# Side-chain edits in a minibinder against 6-carboxy-5,6,7,8-tetrahydropterin synthase

The target was bacterial 6-carboxy-5,6,7,8-tetrahydropterin synthase.

Target sequence: MAHRLASGASAKCATPHGHNEQVSVELEPKAPATLDGAKNMVAEFAAAKRRWHRWIDERVDHALQLGAEDPFLAVVRERFPEWNVMVTPGDPTTELLAVLFMAKCQAFLDAEGLPLRCRRVTLQETPTNAVVFEGDPREALPTGLDGWWWRADESIA

Starting binder sequence: RSVRVFVSDDNLVVVVQDDNGEPYPVAESDDPNDEVEVIDDGDKIIIIVTFRDRNVEFRVIFVFR

In silico complex, binder last:
Amino acid sequence: MAHRLASGASAKCATPHGHNEQVSVELEPKAPATLDGAKNMVAEFAAAKRRWHRWIDERVDHALQLGAEDPFLAVVRERFPEWNVMVTPGDPTTELLAVLFMAKCQAFLDAEGLPLRCRRVTLQETPTNAVVFEGDPREALPTGLDGWWWRADESIA
Amino acid sequence: RSVRVFVSDDNLVVVVQDDNGEPYPVAESDDPNDEVEVIDDGDKIIIIVTFRDRNVEFRVIFVFR
């Protein structure tokens, strides 16, 4: 994944650069699990896992990440309209991405009708540096902010 | 009750059996090397299934009492 930070950042972060990040999502039942409830999830779980993995592999892994207010976004869209760009609500920090990925994962789970909650997202930036988000994306993001992270589709912008 | 893990061809299946019920699968992987952790603390059984593919990890946690 590649991104740049536009606001408040050092010149090093304002230059587009890449990170090798690993994404972990951790799910739990929304209600206490019972044997009866667990029976129904196997096939649908496989479908949700496949959608999540495919979205990461095909859309996220090859995306340039830019904040919606980054002046570079207009440049890329005009000059390189076929580039795969992920647009984020603010600078695409690892902390923000973890929030957006939780929202997106939950959107996929809800679309499959699974009674599962994504309780944790971990983005491993380096072997020794990781960001963990365990909160609620609706509280962590501005109220009423719409975007691809609420939709159960392939969008990243 | 009991938890069993079966390897079949290229698949791993985690099965739970109630004392008086039919066994049923709760998790399935197309890689028999995916990880399953079972924790039995006497009050509950916790099953953690971890699927990894390249730079993506997908984990599901079940708690049975």

All complexes were modelled, and the binding outcomes drawn from them were predicted rather than measured.

## 1. Tyr24His and Arg54Phe

Tyr24His, in the binder's third strand, and Arg54Phe, in a loop, were together predicted to be advantageous and formed the new baseline. The starting binder had no reliable placement on the target, whereas this design docked with His24 against target Leu35. Phe54 made no consistent contact, but neither edit could be credited alone.

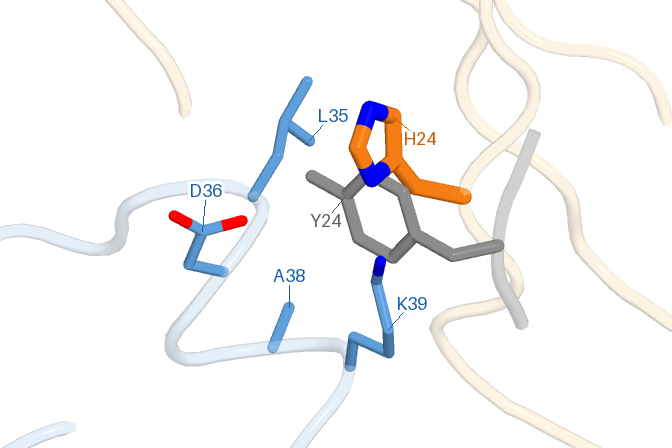
Tyr24His, with the old side chain in gray, the new in orange, and target Leu35, Asp36, Ala38 and Lys39 in blue. These views use one predicted model apiece and draw its polar contacts as dashes; only those that persist from model to model count as bonds in the text.

## 2. Arg4Glu, His24Tyr, Asn33Arg and Val56Thr

The design combining Arg4Glu, His24Tyr, Asn33Arg and Val56Thr came out behind in the prediction and was discarded. In the baseline, binder Arg4 and Asn33 had no stable target partners, His24 met target Leu35, and Val56 lay against target His53 and Ile56. Docking became uncertain again, possibly because Tyr24 returned, although no edit was isolated.

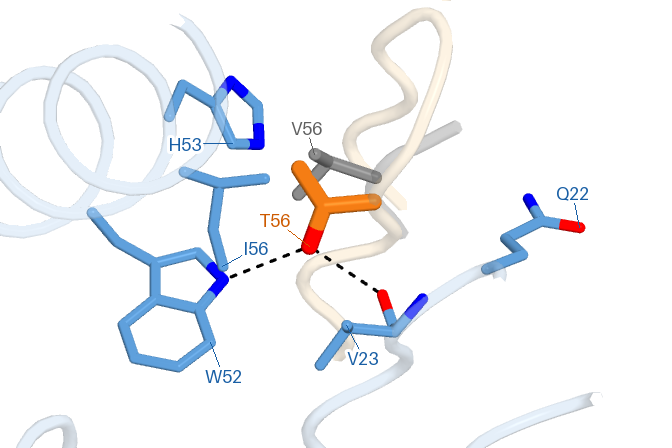
Val56Thr beside target Trp52, His53 and Ile56.

## 3. Asp18His and Glu57Phe

Asp18His with Glu57Phe was predicted to be severely damaging, and the baseline stood. Binder Asp18 had only grazed target Leu35, while Glu57, in the sixth strand, had paired its backbone with target Val23 and Val25 and hydrogen-bonded to Ser24. No dependable binding arrangement remained. Phenylalanine may have suited this polar site poorly, though Asp18His could also have contributed.

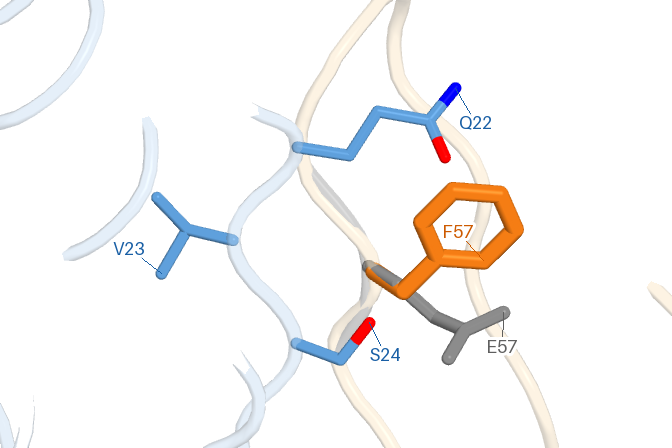
Glu57Phe with target Gln22, Val23 and Ser24.

## 4. Asn55Phe

The loop edit Asn55Phe was predicted to be tolerated but was not adopted. Phe55 kept the backbone hydrogen bond to target Val23 and added packing against Gln22, Ile56 and Asp61. Elsewhere, binder Val60 reached target Leu27 while binder Phe58 left target Ala48, so gains and losses may have cancelled.

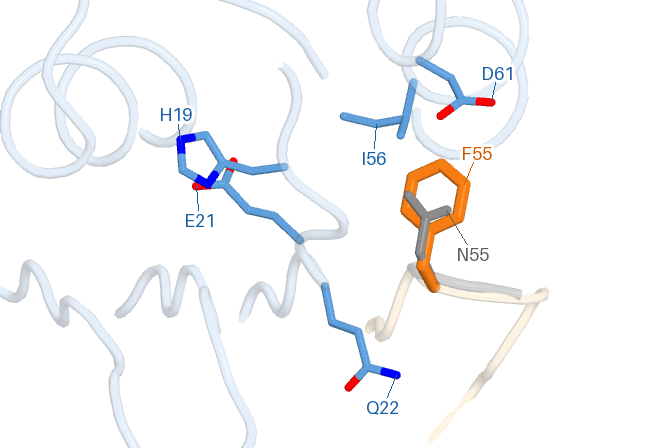
Asn55Phe among target Gln22, Ile56 and Asp61.

## 5. Phe62Tyr

Phe62Tyr, in the sixth strand, came out level with the baseline in the prediction and was set aside. The ring still rested on target Met41 and now also met Phe45. The site apparently accommodated an added hydroxyl without benefiting from it.

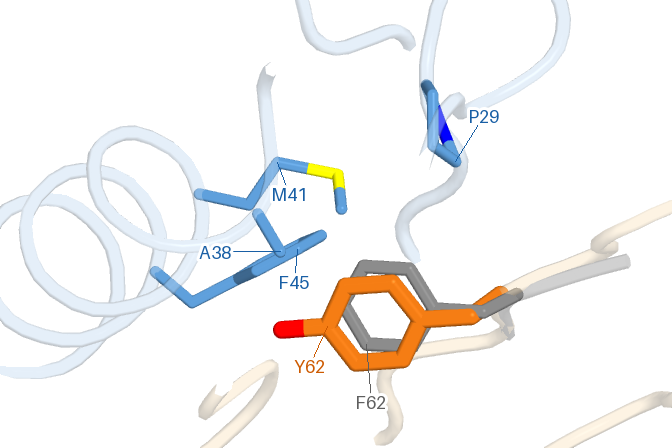
Phe62Tyr near target Pro29, Ala38, Met41 and Phe45.

## 6. Val56Tyr

The prediction was essentially unchanged by Val56Tyr, so valine stayed. Both side chains lay against His53 and Ile56 on a target helix. Salt bridges appeared from binder Asp30 to target Arg50 and from binder Asp34 to target Lys49, and binder Asn55 hydrogen-bonded to target Asp61. Why these additions brought no benefit was unclear.

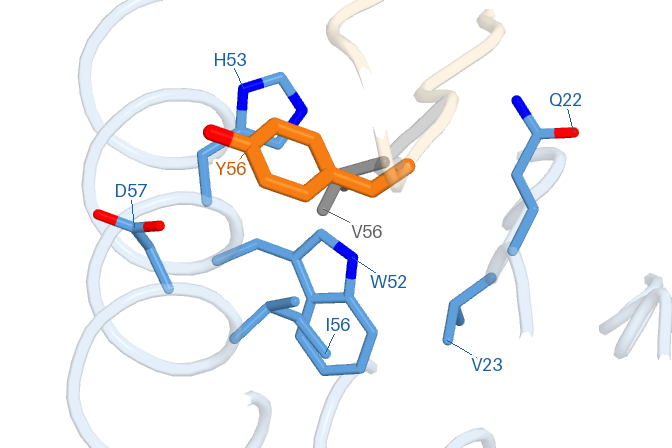
Val56Tyr alongside target Trp52, His53, Ile56 and Asp57.

## 7. Phe51Tyr

Phe51Tyr, in the fifth strand, came out ahead in the prediction and was carried forward. Phenylalanine had contacted target Lys49, whereas tyrosine engaged both Lys49 and Phe45. Binder Asn55 also gained a hydrogen bond to the backbone of target Glu21. A ring with a polar tip plausibly suited a helical surface that combined aromatic and charged groups.

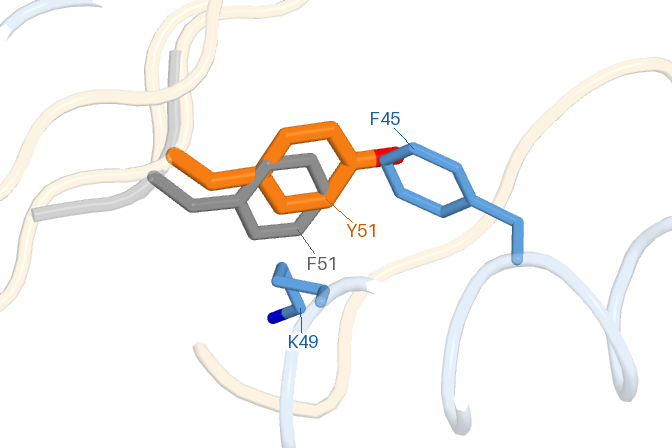
Phe51Tyr with target Phe45 and Lys49.

## 8. Pro25Ser, Asp53Asn, Ile61Lys and Phe64Trp

Together, Pro25Ser, Asp53Asn, Ile61Lys and Phe64Trp fell far behind in the prediction and were rejected. The binder could no longer be placed reliably. Its Pro25 and Asp53 had made only marginal contacts, but Ile61 had packed against target Glu26 and paired with the Leu27 backbone, and Phe64 had covered target Ala33, Thr34, Leu35 and Ala38. New charge at position 61 or extra bulk at 64 therefore seemed the likelier causes.

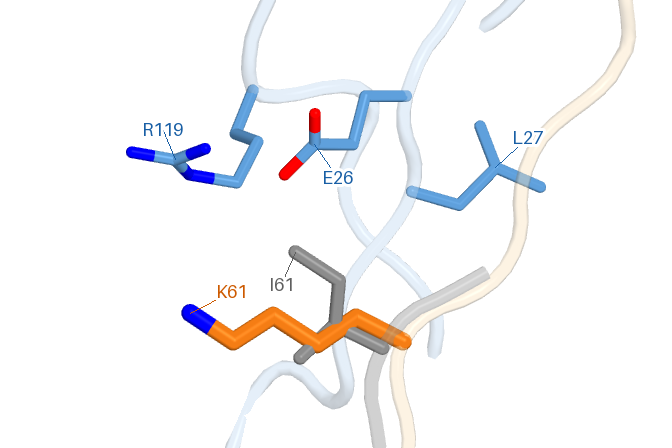
Ile61Lys beside target Glu26, Leu27 and Arg119.

## 9. Val26Ile, Asp53Glu, Val56Ser and Phe58Met

The combination of Val26Ile, Asp53Glu, Val56Ser and Phe58Met was predicted to be advantageous, and all four entered the baseline. Ile26 stayed on target Ala38, the longer Glu53 met target His53 more fully, and Ser56 kept target Ile56 while releasing His53. Met58 preserved contact with target Val25, Leu27, Lys49 and Trp52 and added Phe45. Binder Asn55 lost its bond to target Glu21.

Flexible methionine may have fitted the largely hydrophobic pocket between the target's strand and helix better than a rigid ring, but the gain could be assigned only to the group.

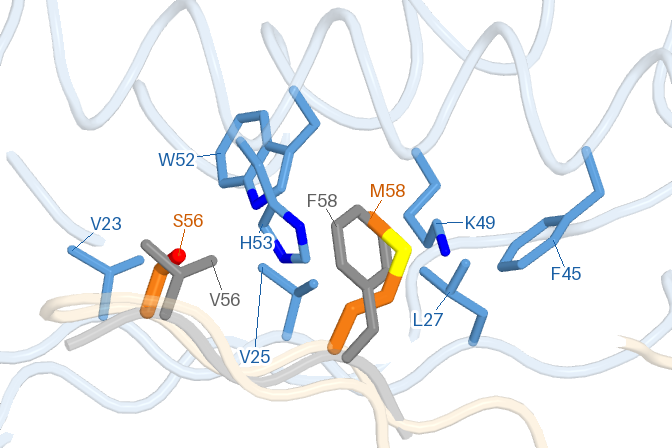
Phe58Met and Val56Ser with target Val25, Leu27, Phe45, Lys49, Trp52 and His53.

## 10. Val16Met

Val16Met, in the second strand, was predicted to be neutral and was not retained. Either side chain contacted only target Leu35, suggesting that the extra length found no further surface to cover.

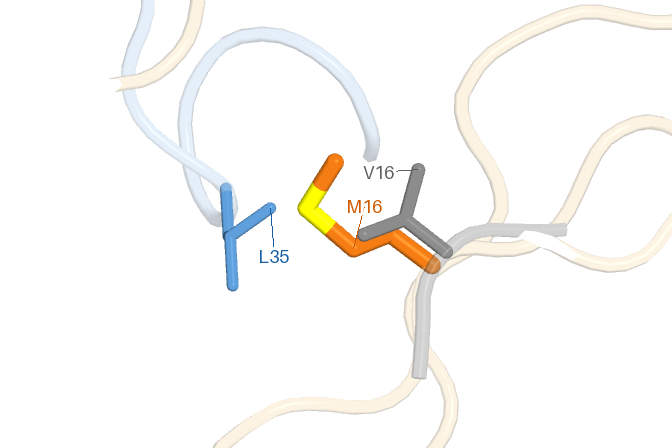
Val16Met next to target Leu35.

## 11. Glu57His

With Glu57His, the design came out behind in the prediction, and glutamate was kept. Backbone pairing with target Val23 and Val25 survived, as did packing against Ser24, but histidine exchanged the hydrogen bond to Ser24 for bonding and packing with Gln22. As with the earlier phenylalanine, a ring may have been a poor substitute for a flexible carboxylate.

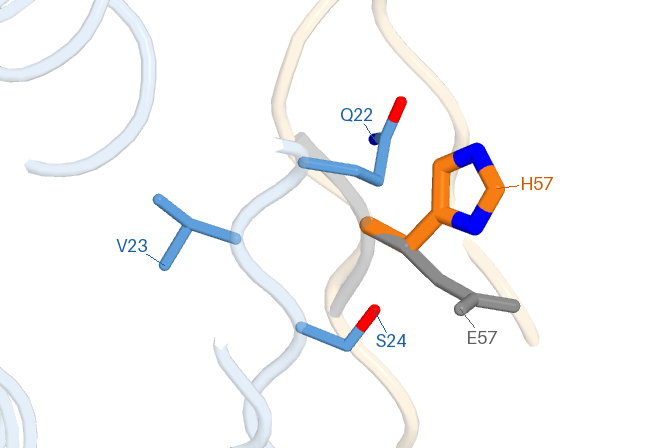
Glu57His near target Gln22, Val23 and Ser24.

## 12. Pro25Lys

Pro25Lys was predicted to be advantageous and joined the baseline. Proline had rested against target Lys39, whereas lysine only brushed Lys39 and Val42, so the contacts did not explain the gain. Proline restricts the backbone and lacks an amide hydrogen, and its removal may have relaxed the binder's third strand.

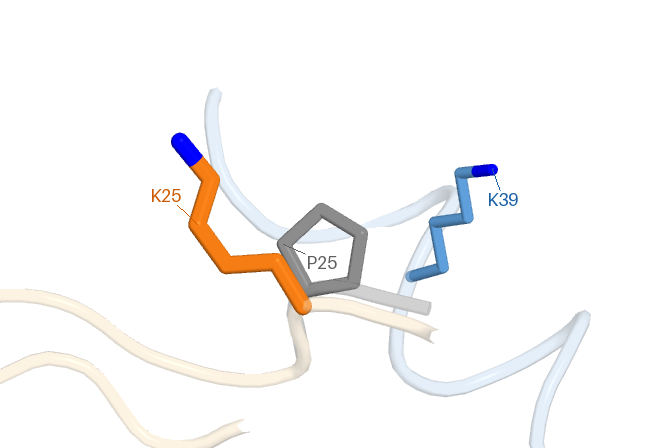
Pro25Lys beside target Lys39.

## 13. Glu53Gln

Glu53Gln made no appreciable difference to the prediction, and the baseline was unchanged. This loop residue lay against target His53 in either form, and binder Glu57 regained a hydrogen bond to target Ser24. A negative charge at binder position 53 thus appeared dispensable.

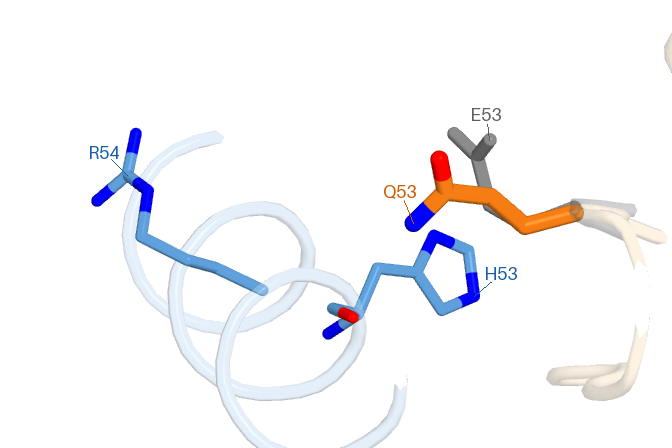
Glu53Gln with target His53 and Arg54.

## 14. Met58Asp

Met58Asp was predicted to be highly damaging and was discarded. Methionine had nestled among target Val25, Leu27, Phe45, Lys49 and Trp52, and with aspartate the model found no convincing complex. The pocket had accepted both phenylalanine and methionine, so the likely penalty was lost nonpolar packing combined with the cost of burying a charge.

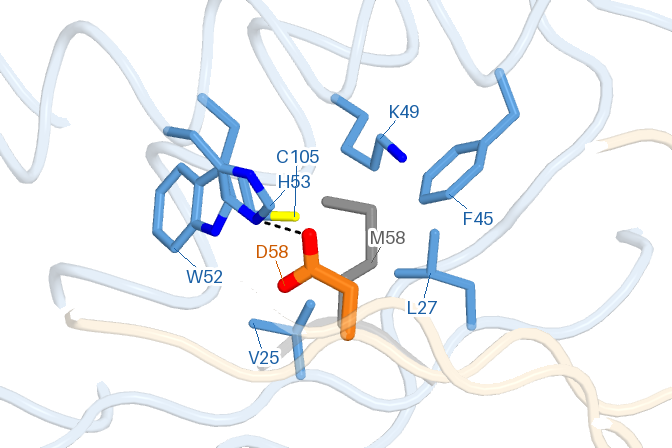
Met58Asp among target Val25, Leu27, Phe45, Lys49 and Trp52.

## 15. Asp18Glu

Asp18Glu, in the second strand, was tolerated in the prediction but not carried forward. The longer side chain made fuller contact with target Leu35, and binder Glu57 again bonded to target Ser24. Bringing an acidic residue closer to a leucine presumably offered little.

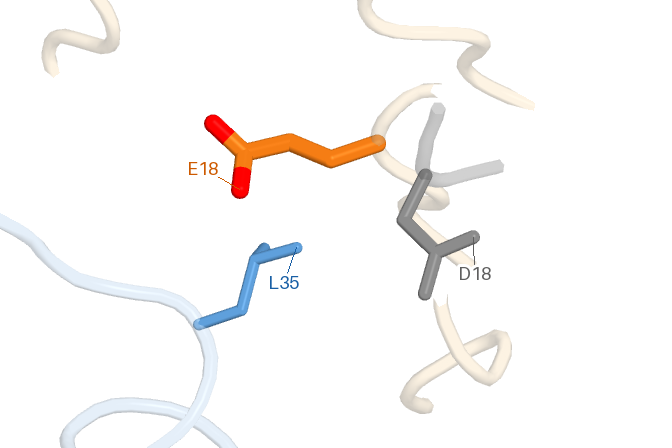
Asp18Glu next to target Leu35.

## 16. Ile26Val and Phe64Met

Ile26Val paired with Phe64Met came out far behind in the prediction, and neither was kept. Binder residue 26 still met target Ala38, but Met64 held only target Leu35, where phenylalanine had also reached Ala33. Since valine had served in earlier baselines, loss of the ring was the more suggestive change, although the shorter Val26 may have shared responsibility.

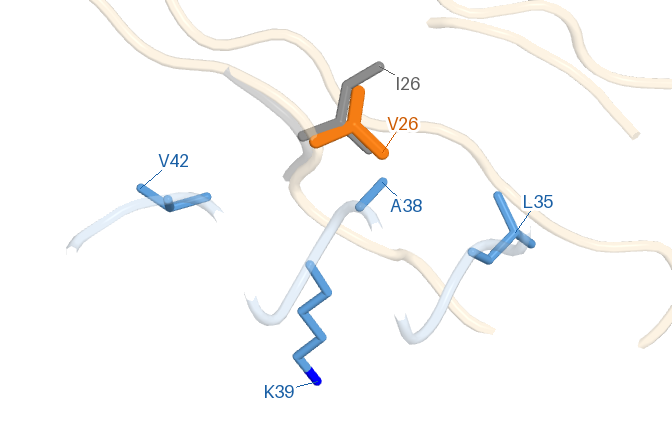
Ile26Val with target Leu35, Ala38, Lys39 and Val42.

## 17. Phe62Trp

Phe62Trp moved the design ahead in the prediction and was adopted. Tryptophan retained target Ala38 and Met41 and extended to Pro29, Ala33 and Leu116, probably filling a recess that phenylalanine and tyrosine had left partly empty. Meanwhile, binder Arg59 lost both a salt bridge to target Glu26 and a potentially repulsive approach to target Arg120.

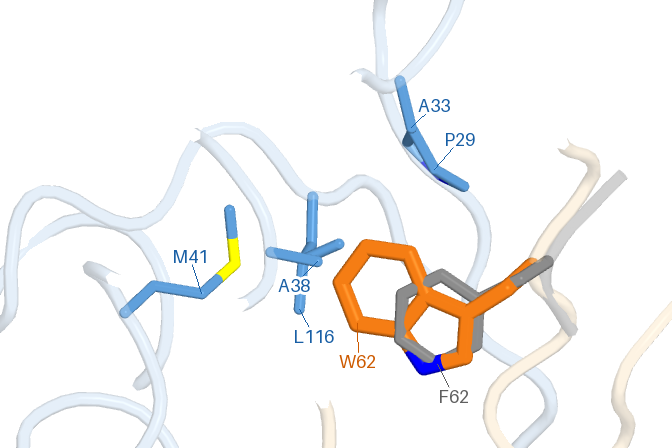
Phe62Trp among target Pro29, Ala33, Ala38, Met41 and Leu116.

## 18. Arg59Val

Arg59Val was predicted to be tolerated, without displacing the baseline. Valine maintained the backbone hydrogen bonds to target Val25 and Leu27 and the packing against Glu26, although binder Trp62 lost touch with target Leu116. Position 59 seemed to contribute mainly through its backbone.

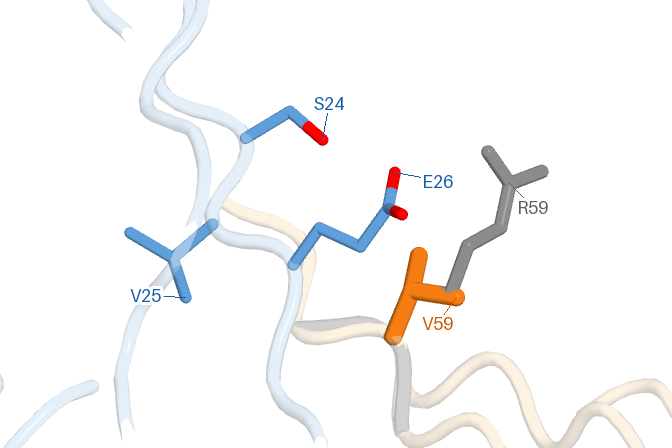
Arg59Val alongside target Ser24, Val25 and Glu26.

## 19. Arg59Ala and Val60Thr

Arg59Ala with Val60Thr came out about even in the prediction, leaving the baseline in place. Ala59 gave up packing against target Glu26 but preserved the backbone pairing, and Thr60, similar in shape to valine, still met target Leu27 and Phe45. Binder Ser56 gained a hydrogen bond to target His53, while Trp62 lost target Leu116. The side chain at position 59 again appeared to matter little.

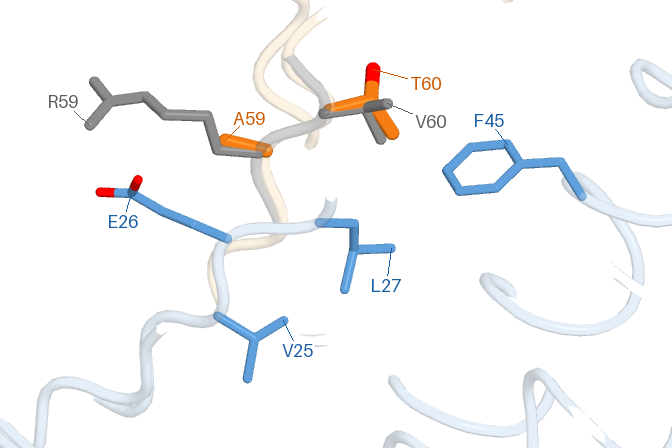
Arg59Ala and Val60Thr with target Val25, Glu26, Leu27 and Phe45.

## The resulting binder

Design 17 was the best overall and came out far ahead of the starting binder in the prediction, with a confidently modelled interface. It carried Tyr24His, Pro25Lys, Val26Ile, Phe51Tyr, Asp53Glu, Arg54Phe, Val56Ser, Phe58Met and Phe62Trp.

Final binder sequence: RSVRVFVSDDNLVVVVQDDNGEPHKIAESDDPNDEVEVIDDGDKIIIIVTYREFNSEMRVIWVFR

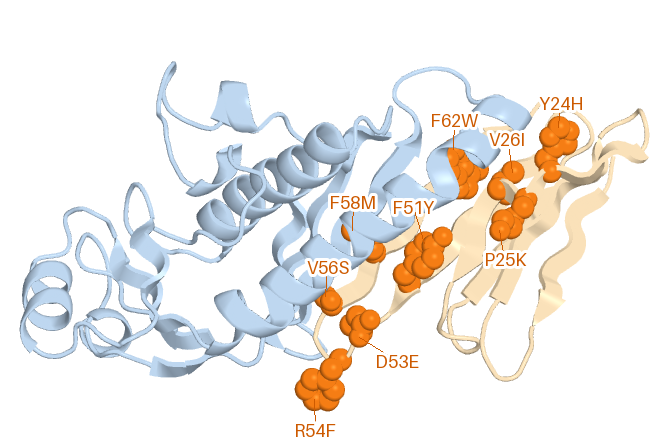
The whole final complex, with the target in pale blue, the binder in pale orange, and side chains that differ from the start as orange spheres.

## What the predictions favored

The predictions favored a binder that paired with the target's strand, with binder residues 55, 57, 59 and 61 forming backbone hydrogen bonds along target Val23, Val25 and Leu27. Largely nonpolar side chains anchored this pairing: Met58 in the pocket beside target Trp52, valine or threonine at 60 against target Leu27 and Phe45, the large Trp62 ring near target Pro29 and Met41, and Phe64 over target Ala33 and Leu35.

Around this core, the preferred design placed Tyr51 against target Phe45 and Lys49, Glu57 beside target Ser24, and lysine in place of proline at binder position 25. Its His24 met target Leu35 and Asp36, and its Ile26 met target Ala38, although neither was tested alone. Binder positions 16, 18, 53, 55, 56 and 59 accepted individual substitutions with little predicted effect.

The clearest changes to avoid were aspartate at binder position 58 and histidine at 57. Phenylalanine at 57, lysine at 61 and replacements for Phe64 were also suspect, but that evidence came only from designs with combined edits.